The target is a lipoyl-binding domain-containing protein from unclassified Acidobacteriota.

Target sequence: MIHLRCGEERFEVHLREGAGGVEVAVRGQVFRFSVAEAGAGAFAVTNGRRGDTLHLVREGNAVHLFWRGAAYALTEERESSRAAHRHDPGTLEAPMPGRVVAVRVVPGQRVSKGEDMLVVEAMKMENALRAPRAGIVRAIHVAAGDMVAPGRPLVEIEAGAGPQ

Starting minibinder sequence: GPSEEEIIAALVPIIIRSYPKFDLVKFSSEENQELFDALGPIFAKAAGKKGKPKNRGAIKFSPEQSEQMHAAFSEIMEKIYKEKKKKAKKQ

Computed backbone of the complex, before any changes:
Amino acid sequence: MIHLRCGEERFEVHLREGAGGVEVAVRGQVFRFSVAEAGAGAFAVTNGRRGDTLHLVREGNAVHLFWRGAAYALTEERESSRAAHRHDPGTLEAPMPGRVVAVRVVPGQRVSKGEDMLVVEAMKMENALRAPRAGIVRAIHVAAGDMVAPGRPLVEIEAGAGPQ
Amino acid sequence: GPSEEEIIAALVPIIIRSYPKFDLVKFSSEENQELFDALGPIFAKAAGKKGKPKNRGAIKFSPEQSEQMHAAFSEIMEKIYKEKKKKAKKQ
Repeated sequence: MIHLRCGEERFEVHLREGAGGVEVAVRGQVFRFSVAEAGAGAFAVTNGRRGDTLHLVREGNAVHLFWRGAAYALTEERESSRAAHRHDPGTLEAPMPGRVVAVRVVPGQRVSKGEDMLVVEAMKMENALRAPRAGIVRAIHVAAGDMVAPGRPLVEIEAGAGPQ
Repeated sequence: GPSEEEIIAALVPIIIRSYPKFDLVKFSSEENQELFDALGPIFAKAAGKKGKPKNRGAIKFSPEQSEQMHAAFSEIMEKIYKEKKKKAKKQ
């Protein structure tokens, strides 16, 4: 069983070999796809009726893909880190690869849930990364100018001192 | 029917299992910057003029932007993979 995260959603993905190839089950639905490499990071994907080209880049446990006119960022969560798979409410992580533009907090600062803590530029877009919970900033692992990627902890918040 | 995110979640493991050598490609900070420089203008246009972040799993593109993205992605990925294979053989 494989655990994937896409945005705020998590998926448990079950692979099974069958006589006709690989079957994949996600949330009770079964998928069968044929995949052929079409170039570096490019894959021709078909289910027997429709064929599409998918581009995929993997960096550590992060997966970025472009498919059917949309770009997606997913994180593969490993079994040995199951505790981290249940979204740690005190750890802010990058949702996608990017560059830190600004750090708006300092260690020891009290923050409320939803308070801006970092600004990350990703693919020419600025993203404000917000406190996932109220608390005290215990650690900041990045500085302005740093490149970051999904799965890298950026800021740790210790619960208990915030307004909520 | 299934959502796009469910379909994507199914596709990723199939690709990784079918092409395990793909898991060996890792991007350095410099390679990530090169990727952003190649793709960034296309993403910025698709996301809108202000570049507002969308805290969603997907960025949607027009057909023209999709063709530009496909071409740019193919070109930069071929370059990066070629450089990585060359360096890996020397070491």

All structures and binding changes described here are computed predictions, not laboratory measurements.

Assuming the binder acquires E4→D, A10→K, K54→A and G57→A, its complex with the target is predicted to be less stable. In the starting design, binder E4 hydrogen-bonds to target Y72 and A10 rests against target V24 and F31, while K54 and G57 make little contact. The candidate cannot be placed reliably on the target. A long, charged lysine may suit the nonpolar site of A10 poorly, but its effect is not isolated. The starting design remains the baseline.

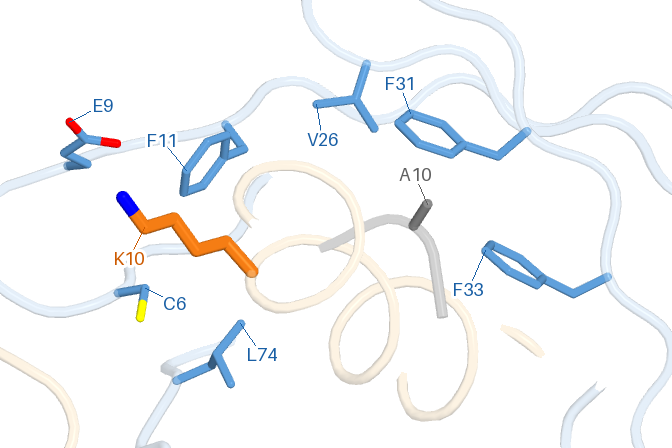
A10→K, overlaid on the earlier design's pose near target F11, V26, F31 and F33, with the old side chain gray, the new one orange and target residues blue. Only one of the repeated predictions is pictured each time, with dashes for its possible hydrogen bonds; a bond that most other predictions lack is treated as absent in the text.

The combination D23→N, N32→L, F36→Y and F73→W greatly strengthens the predicted interaction. In binder helix 2, Y36 reaches target H64 and P97, hydrogen-bonding to H64, where phenylalanine had no consistent contact. L32 trades a hydrogen bond to target E59 for packing against E59 and H64. In helix 3, W73 keeps target H55 and exchanges V57 for L65 and F66. N23 gives up a salt bridge to target R58. Broader packing plausibly outweighs the lost polar contacts, and all four substitutions enter the baseline.

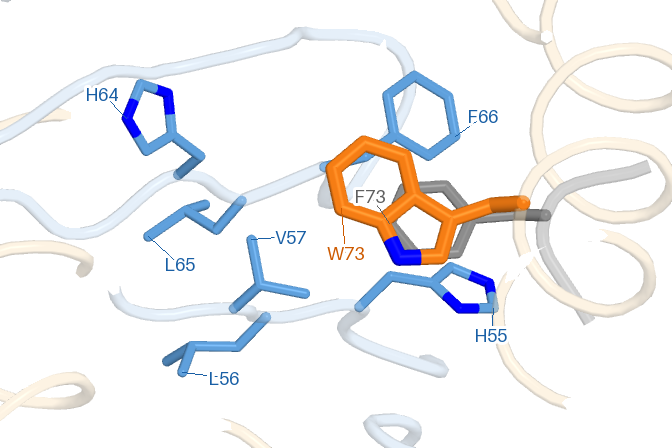
F73→W beside target H55, V57, L65 and F66.

With F22→Y, Q33→L, W73→Y and E78→I on the binder, predicted binding falls far below the baseline. Binder Y22 now lies against target E37 and F43, L33 extends from target M147 to P97 and G98, and position 78 still only grazes target A40. Y73 retains target H55 and F66 but loses L65. The smaller ring may be a cost, although the contacts do not account for so large a drop.

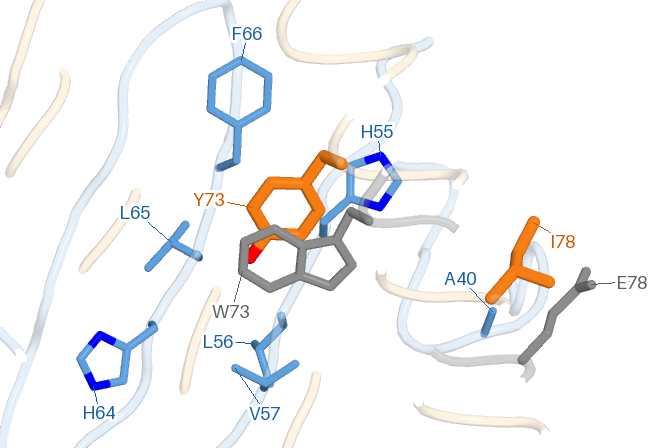
W73→Y and E78→I with target A40, H55, L65 and F66.

For P13→Y and S74→P, the prediction is that binding goes up. In helix 1, proline met target I2, L4, V13 and L15. Tyrosine loses L4 but adds H14, V24 and a hydrogen bond to the backbone of target M1. Binder position 74 has little contact before or after. An aromatic ring with a polar tip seems well matched to this nonpolar edge, though the gain belongs to the pair. Both substitutions are carried forward.

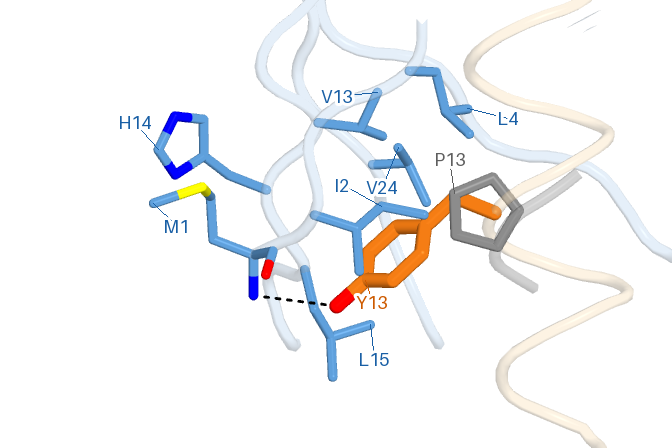
P13→Y among target M1, I2, V13, H14, L15 and V24.

In terms of predicted binding, E6→A with N23→D is neither a gain nor a loss. Binder A6 keeps target F11 but no longer reaches V26 and R27. Position 23 hydrogen-bonds to target E37 through its own backbone, which either residue can supply. Neither original side chain appears essential, and the baseline stands.

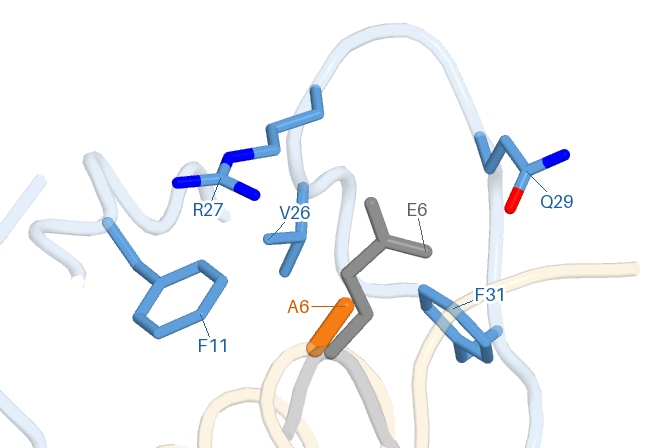
E6→A near target F11, V26 and R27.

If the binder takes on I7→P, V25→A, Q33→L and F61→L, the modelled complex becomes far less stable. Binder A25 keeps its backbone bond to target R58 and its contact with V57 but loses A40 and G41. L61 stays bonded to target G69 but loses F66, A70 and A71. P7 and L33 each gain contact, although proline can distort a helix. Thinner packing at the two loop positions is a likely contributor.

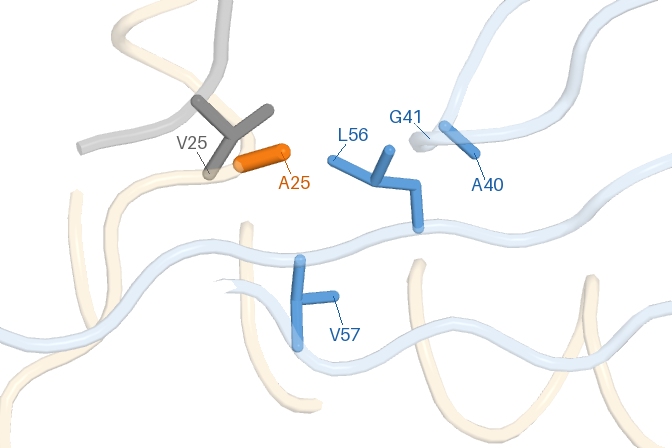
V25→A with target A40, G41 and V57.

On its own, R17→F weakens the predicted interaction. Binder R17 has no persistent contact in the baseline, whereas phenylalanine settles against target I2 and E76. The added contact does not explain the decline, though replacing a positive charge with a nonpolar ring beside acidic E76 may be unfavorable.

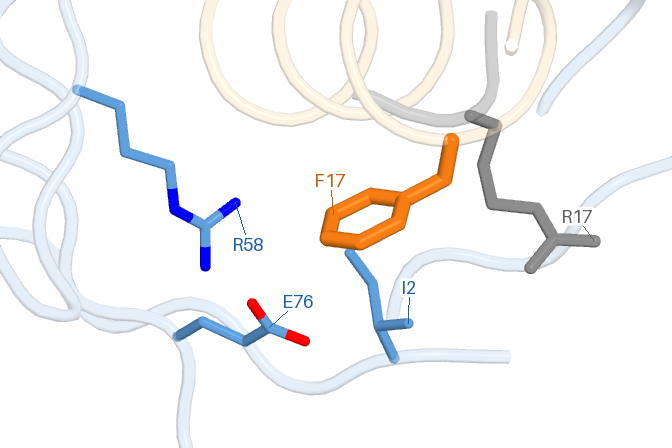
R17→F near target I2, R58 and E76.

With I8→Y, L35→I, G40→M and M69→V on the binder, predicted binding is sharply down. In the baseline, binder I8 sits among target L65, W67, Y72 and L74, L35 meets V57, M69 meets H55 and F66, and G40 skims M123 and K124. No dependable arrangement emerges for the candidate. Tyrosine may overfill the site of I8, but any of the substitutions could contribute.

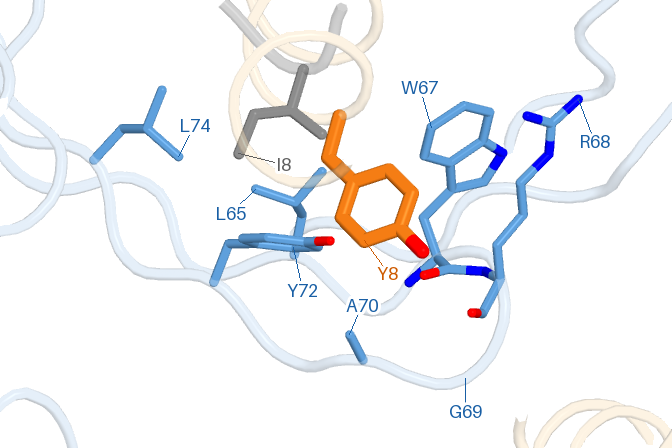
I8→Y, overlaid on the earlier design's pose, with target L65, W67, Y72 and L74.

The call for V12→W, L39→V, F61→Y and W73→Q is a large fall in predicted binding. Each replaces a well-packed binder residue: V12 against target L4, V63 and L74, L39 against F66 and M123, F61 against F66 and G69 to A71, and W73 against G41, H55, V57 and F66. The candidate's position on the target is uncertain, so crowding at 12 and lost nonpolar surface at 39 and 73 are only possible causes.

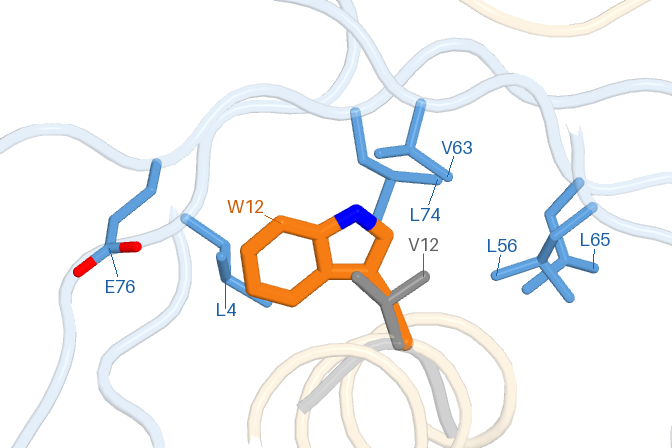
V12→W with target L4, V63, L65 and L74.

For predicted binding, Y13→W, L35→T, L39→I and G40→D together are a long step backward. Tryptophan lacks the hydroxyl of binder Y13, threonine is more polar than the leucine that meets target V57, isoleucine reshapes the side chain facing target F66 and M123, and aspartate adds charge near target M123 and K124. The modelled placement is unreliable, leaving the cause unresolved.

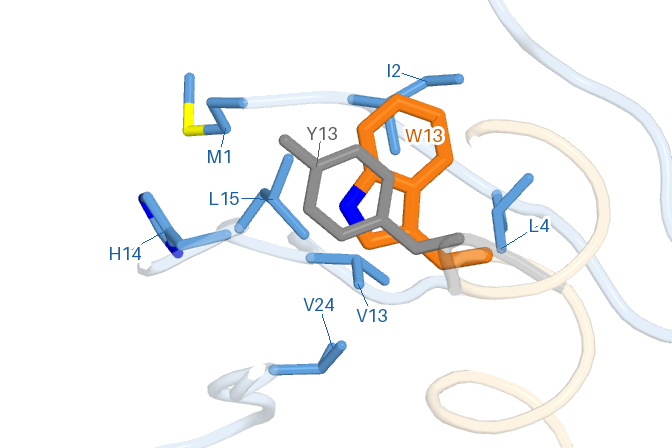
Y13→W near target M1, I2, V13 and L15.

Assuming the binder carries E4→I and I16→Y, the complex is expected to be less stable. Both original residues lie at the margin of contact. Binder I4 now meets target F11 and Y72, and Y16 meets I2 and L15 while hydrogen-bonding to E76. However, the binder shifts, and its E5 and E6 leave target F11. The local gains may come at the expense of how helix 1 sits.

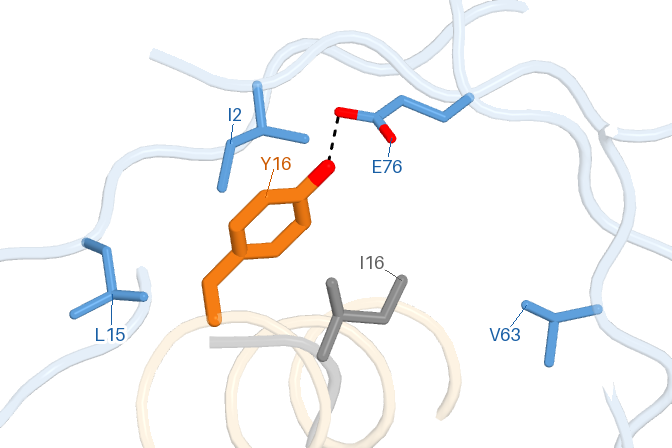
I16→Y with target I2, L15, V63 and E76.

The pair H70→T and W73→S severely weakens the predicted interaction. In the baseline, binder H70 lies against target T53 and hydrogen-bonds to H55, while W73 covers G41, H55, V57 and F66 and hydrogen-bonds to the A40 backbone. The candidate has no well-defined docking position. Small polar side chains probably cannot fill the space these rings occupy.

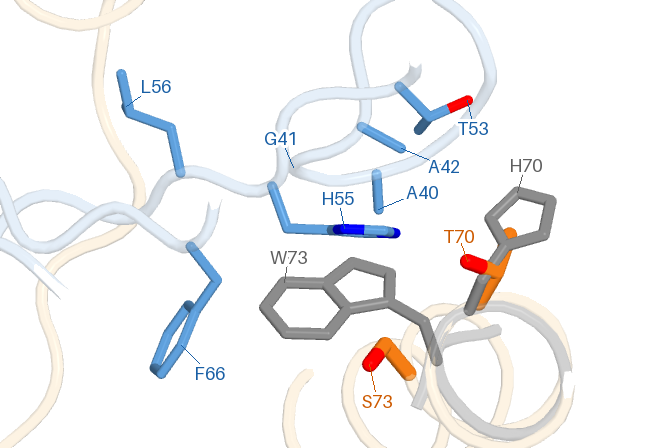
W73→S and H70→T, overlaid on the earlier design's pose, with target A40, T53, H55 and F66.

With E6→R, A44→G, K54→G and R56→G on the binder, predicted binding is down. Binder R6 adds contact with target F31 and a hydrogen bond to Q29, but brings positive charge close to R27. G44 largely loses target K124, G54 remains peripheral, and G56 forfeits a salt bridge to target D116. Charge repulsion, the lost bridge and the flexibility of glycine may all play a part.

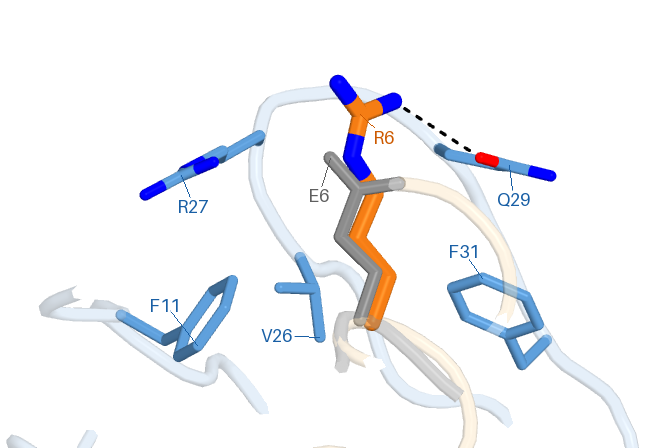
E6→R near target F11, R27, Q29 and F31.

For F61→Y alone, the prediction is that binding drops steeply. Tyrosine still touches target G69 but loses the backbone bond to it and the packing against F66, A70 and A71. Neighboring binder I59 also loses its backbone bond to target A71. The site apparently has no place for the added hydroxyl. Since leucine lost the same packing earlier, it seems to need both the size and the nonpolar tip of phenylalanine.

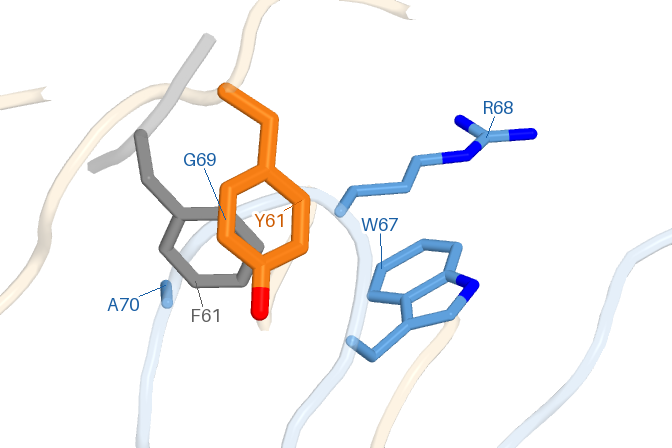
F61→Y, with the old binder overlaid on the new pose, near target W67, G69 and A70.

In terms of predicted binding, A58→V improves on the baseline. Alanine has no consistent contact, and valine only brushes target A70, A71, Y72 and N127. Nearby, binder R56 gains packing against target R130, and the G57 backbone hydrogen-bonds to target N127. Valine favors an extended backbone and may help by steadying this segment. The substitution joins the baseline.

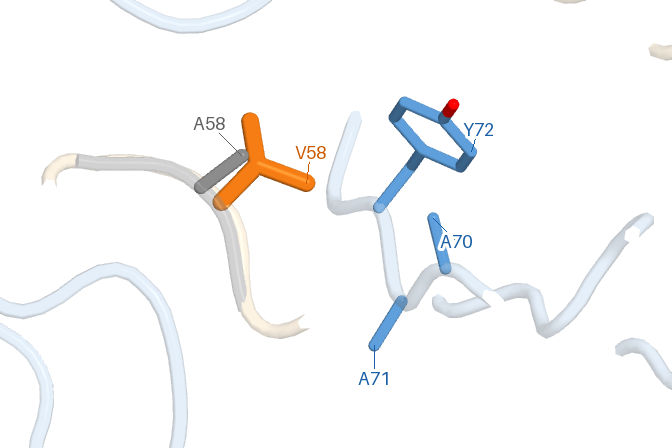
A58→V beside target A70, A71 and Y72.

If the binder then acquires E6→I, the complex is predicted to be about as stable as before. Isoleucine keeps target F11, V26 and R27 and adds F31, while binder P2 loses F31. As with alanine, removing the negative charge appears to matter little. The substitution is not retained.

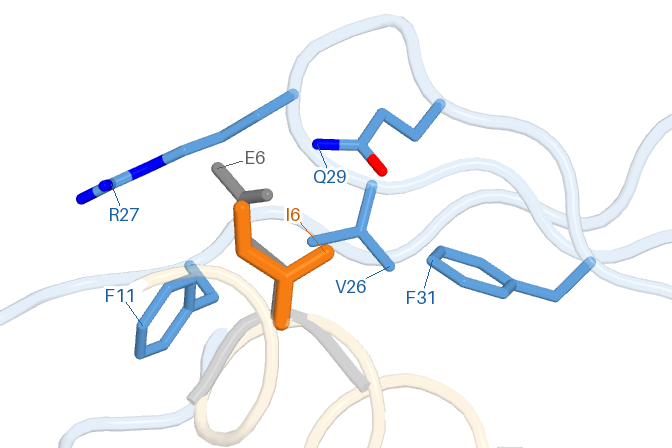
E6→I with target F11, V26, R27 and F31.

The best design overall carries P13→Y, D23→N, N32→L, F36→Y, A58→V, F73→W and S74→P. It is predicted to bind far better than the starting design, with a confidently modelled interface.

Final sequence: GPSEEEIIAALVYIIIRSYPKFNLVKFSSEELQELYDALGPIFAKAAGKKGKPKNRGVIKFSPEQSEQMHAAWPEIMEKIYKEKKKKAKKQ

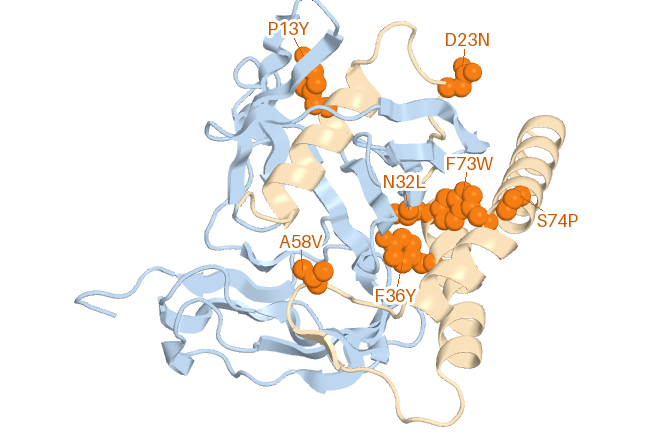
The whole final complex, with the target pale blue, the binder pale orange and side chains that differ from the start as orange spheres.

The predictions favor a binder that covers the target's nonpolar strand surfaces with closely fitted side chains. In helix 1, that means aliphatic residues at binder positions 8, 11, 12, 14 and 15, a small residue at 10, and tyrosine at 13 near the target's N-terminus. Binder F22 and V25 continue the packing, while L32, Y36 and L39 occupy the region around target H64, F66, P97 and M123. Helix 3 favors rings against target H55, with histidine at 70 and tryptophan at 73. Many of these preferences rest on contacts or on grouped substitutions.

The most direct evidence supports phenylalanine at binder position 61, valine over alanine at 58, and arginine over phenylalanine at 17, where the final model shows a salt bridge to target E76. Backbone hydrogen bonds to target R58, G69, A71, E126 and A128 appear worth preserving, whereas binder position 6 tolerates alanine or isoleucine. The predictions disfavor a hydroxyl at 61 and, less certainly, smaller residues at 73, bulky rings at 8 and 12, and glycines around the binder's short strand. Extra contacts alone do not reliably improve predicted binding, especially when they accompany a shift in the binder's position.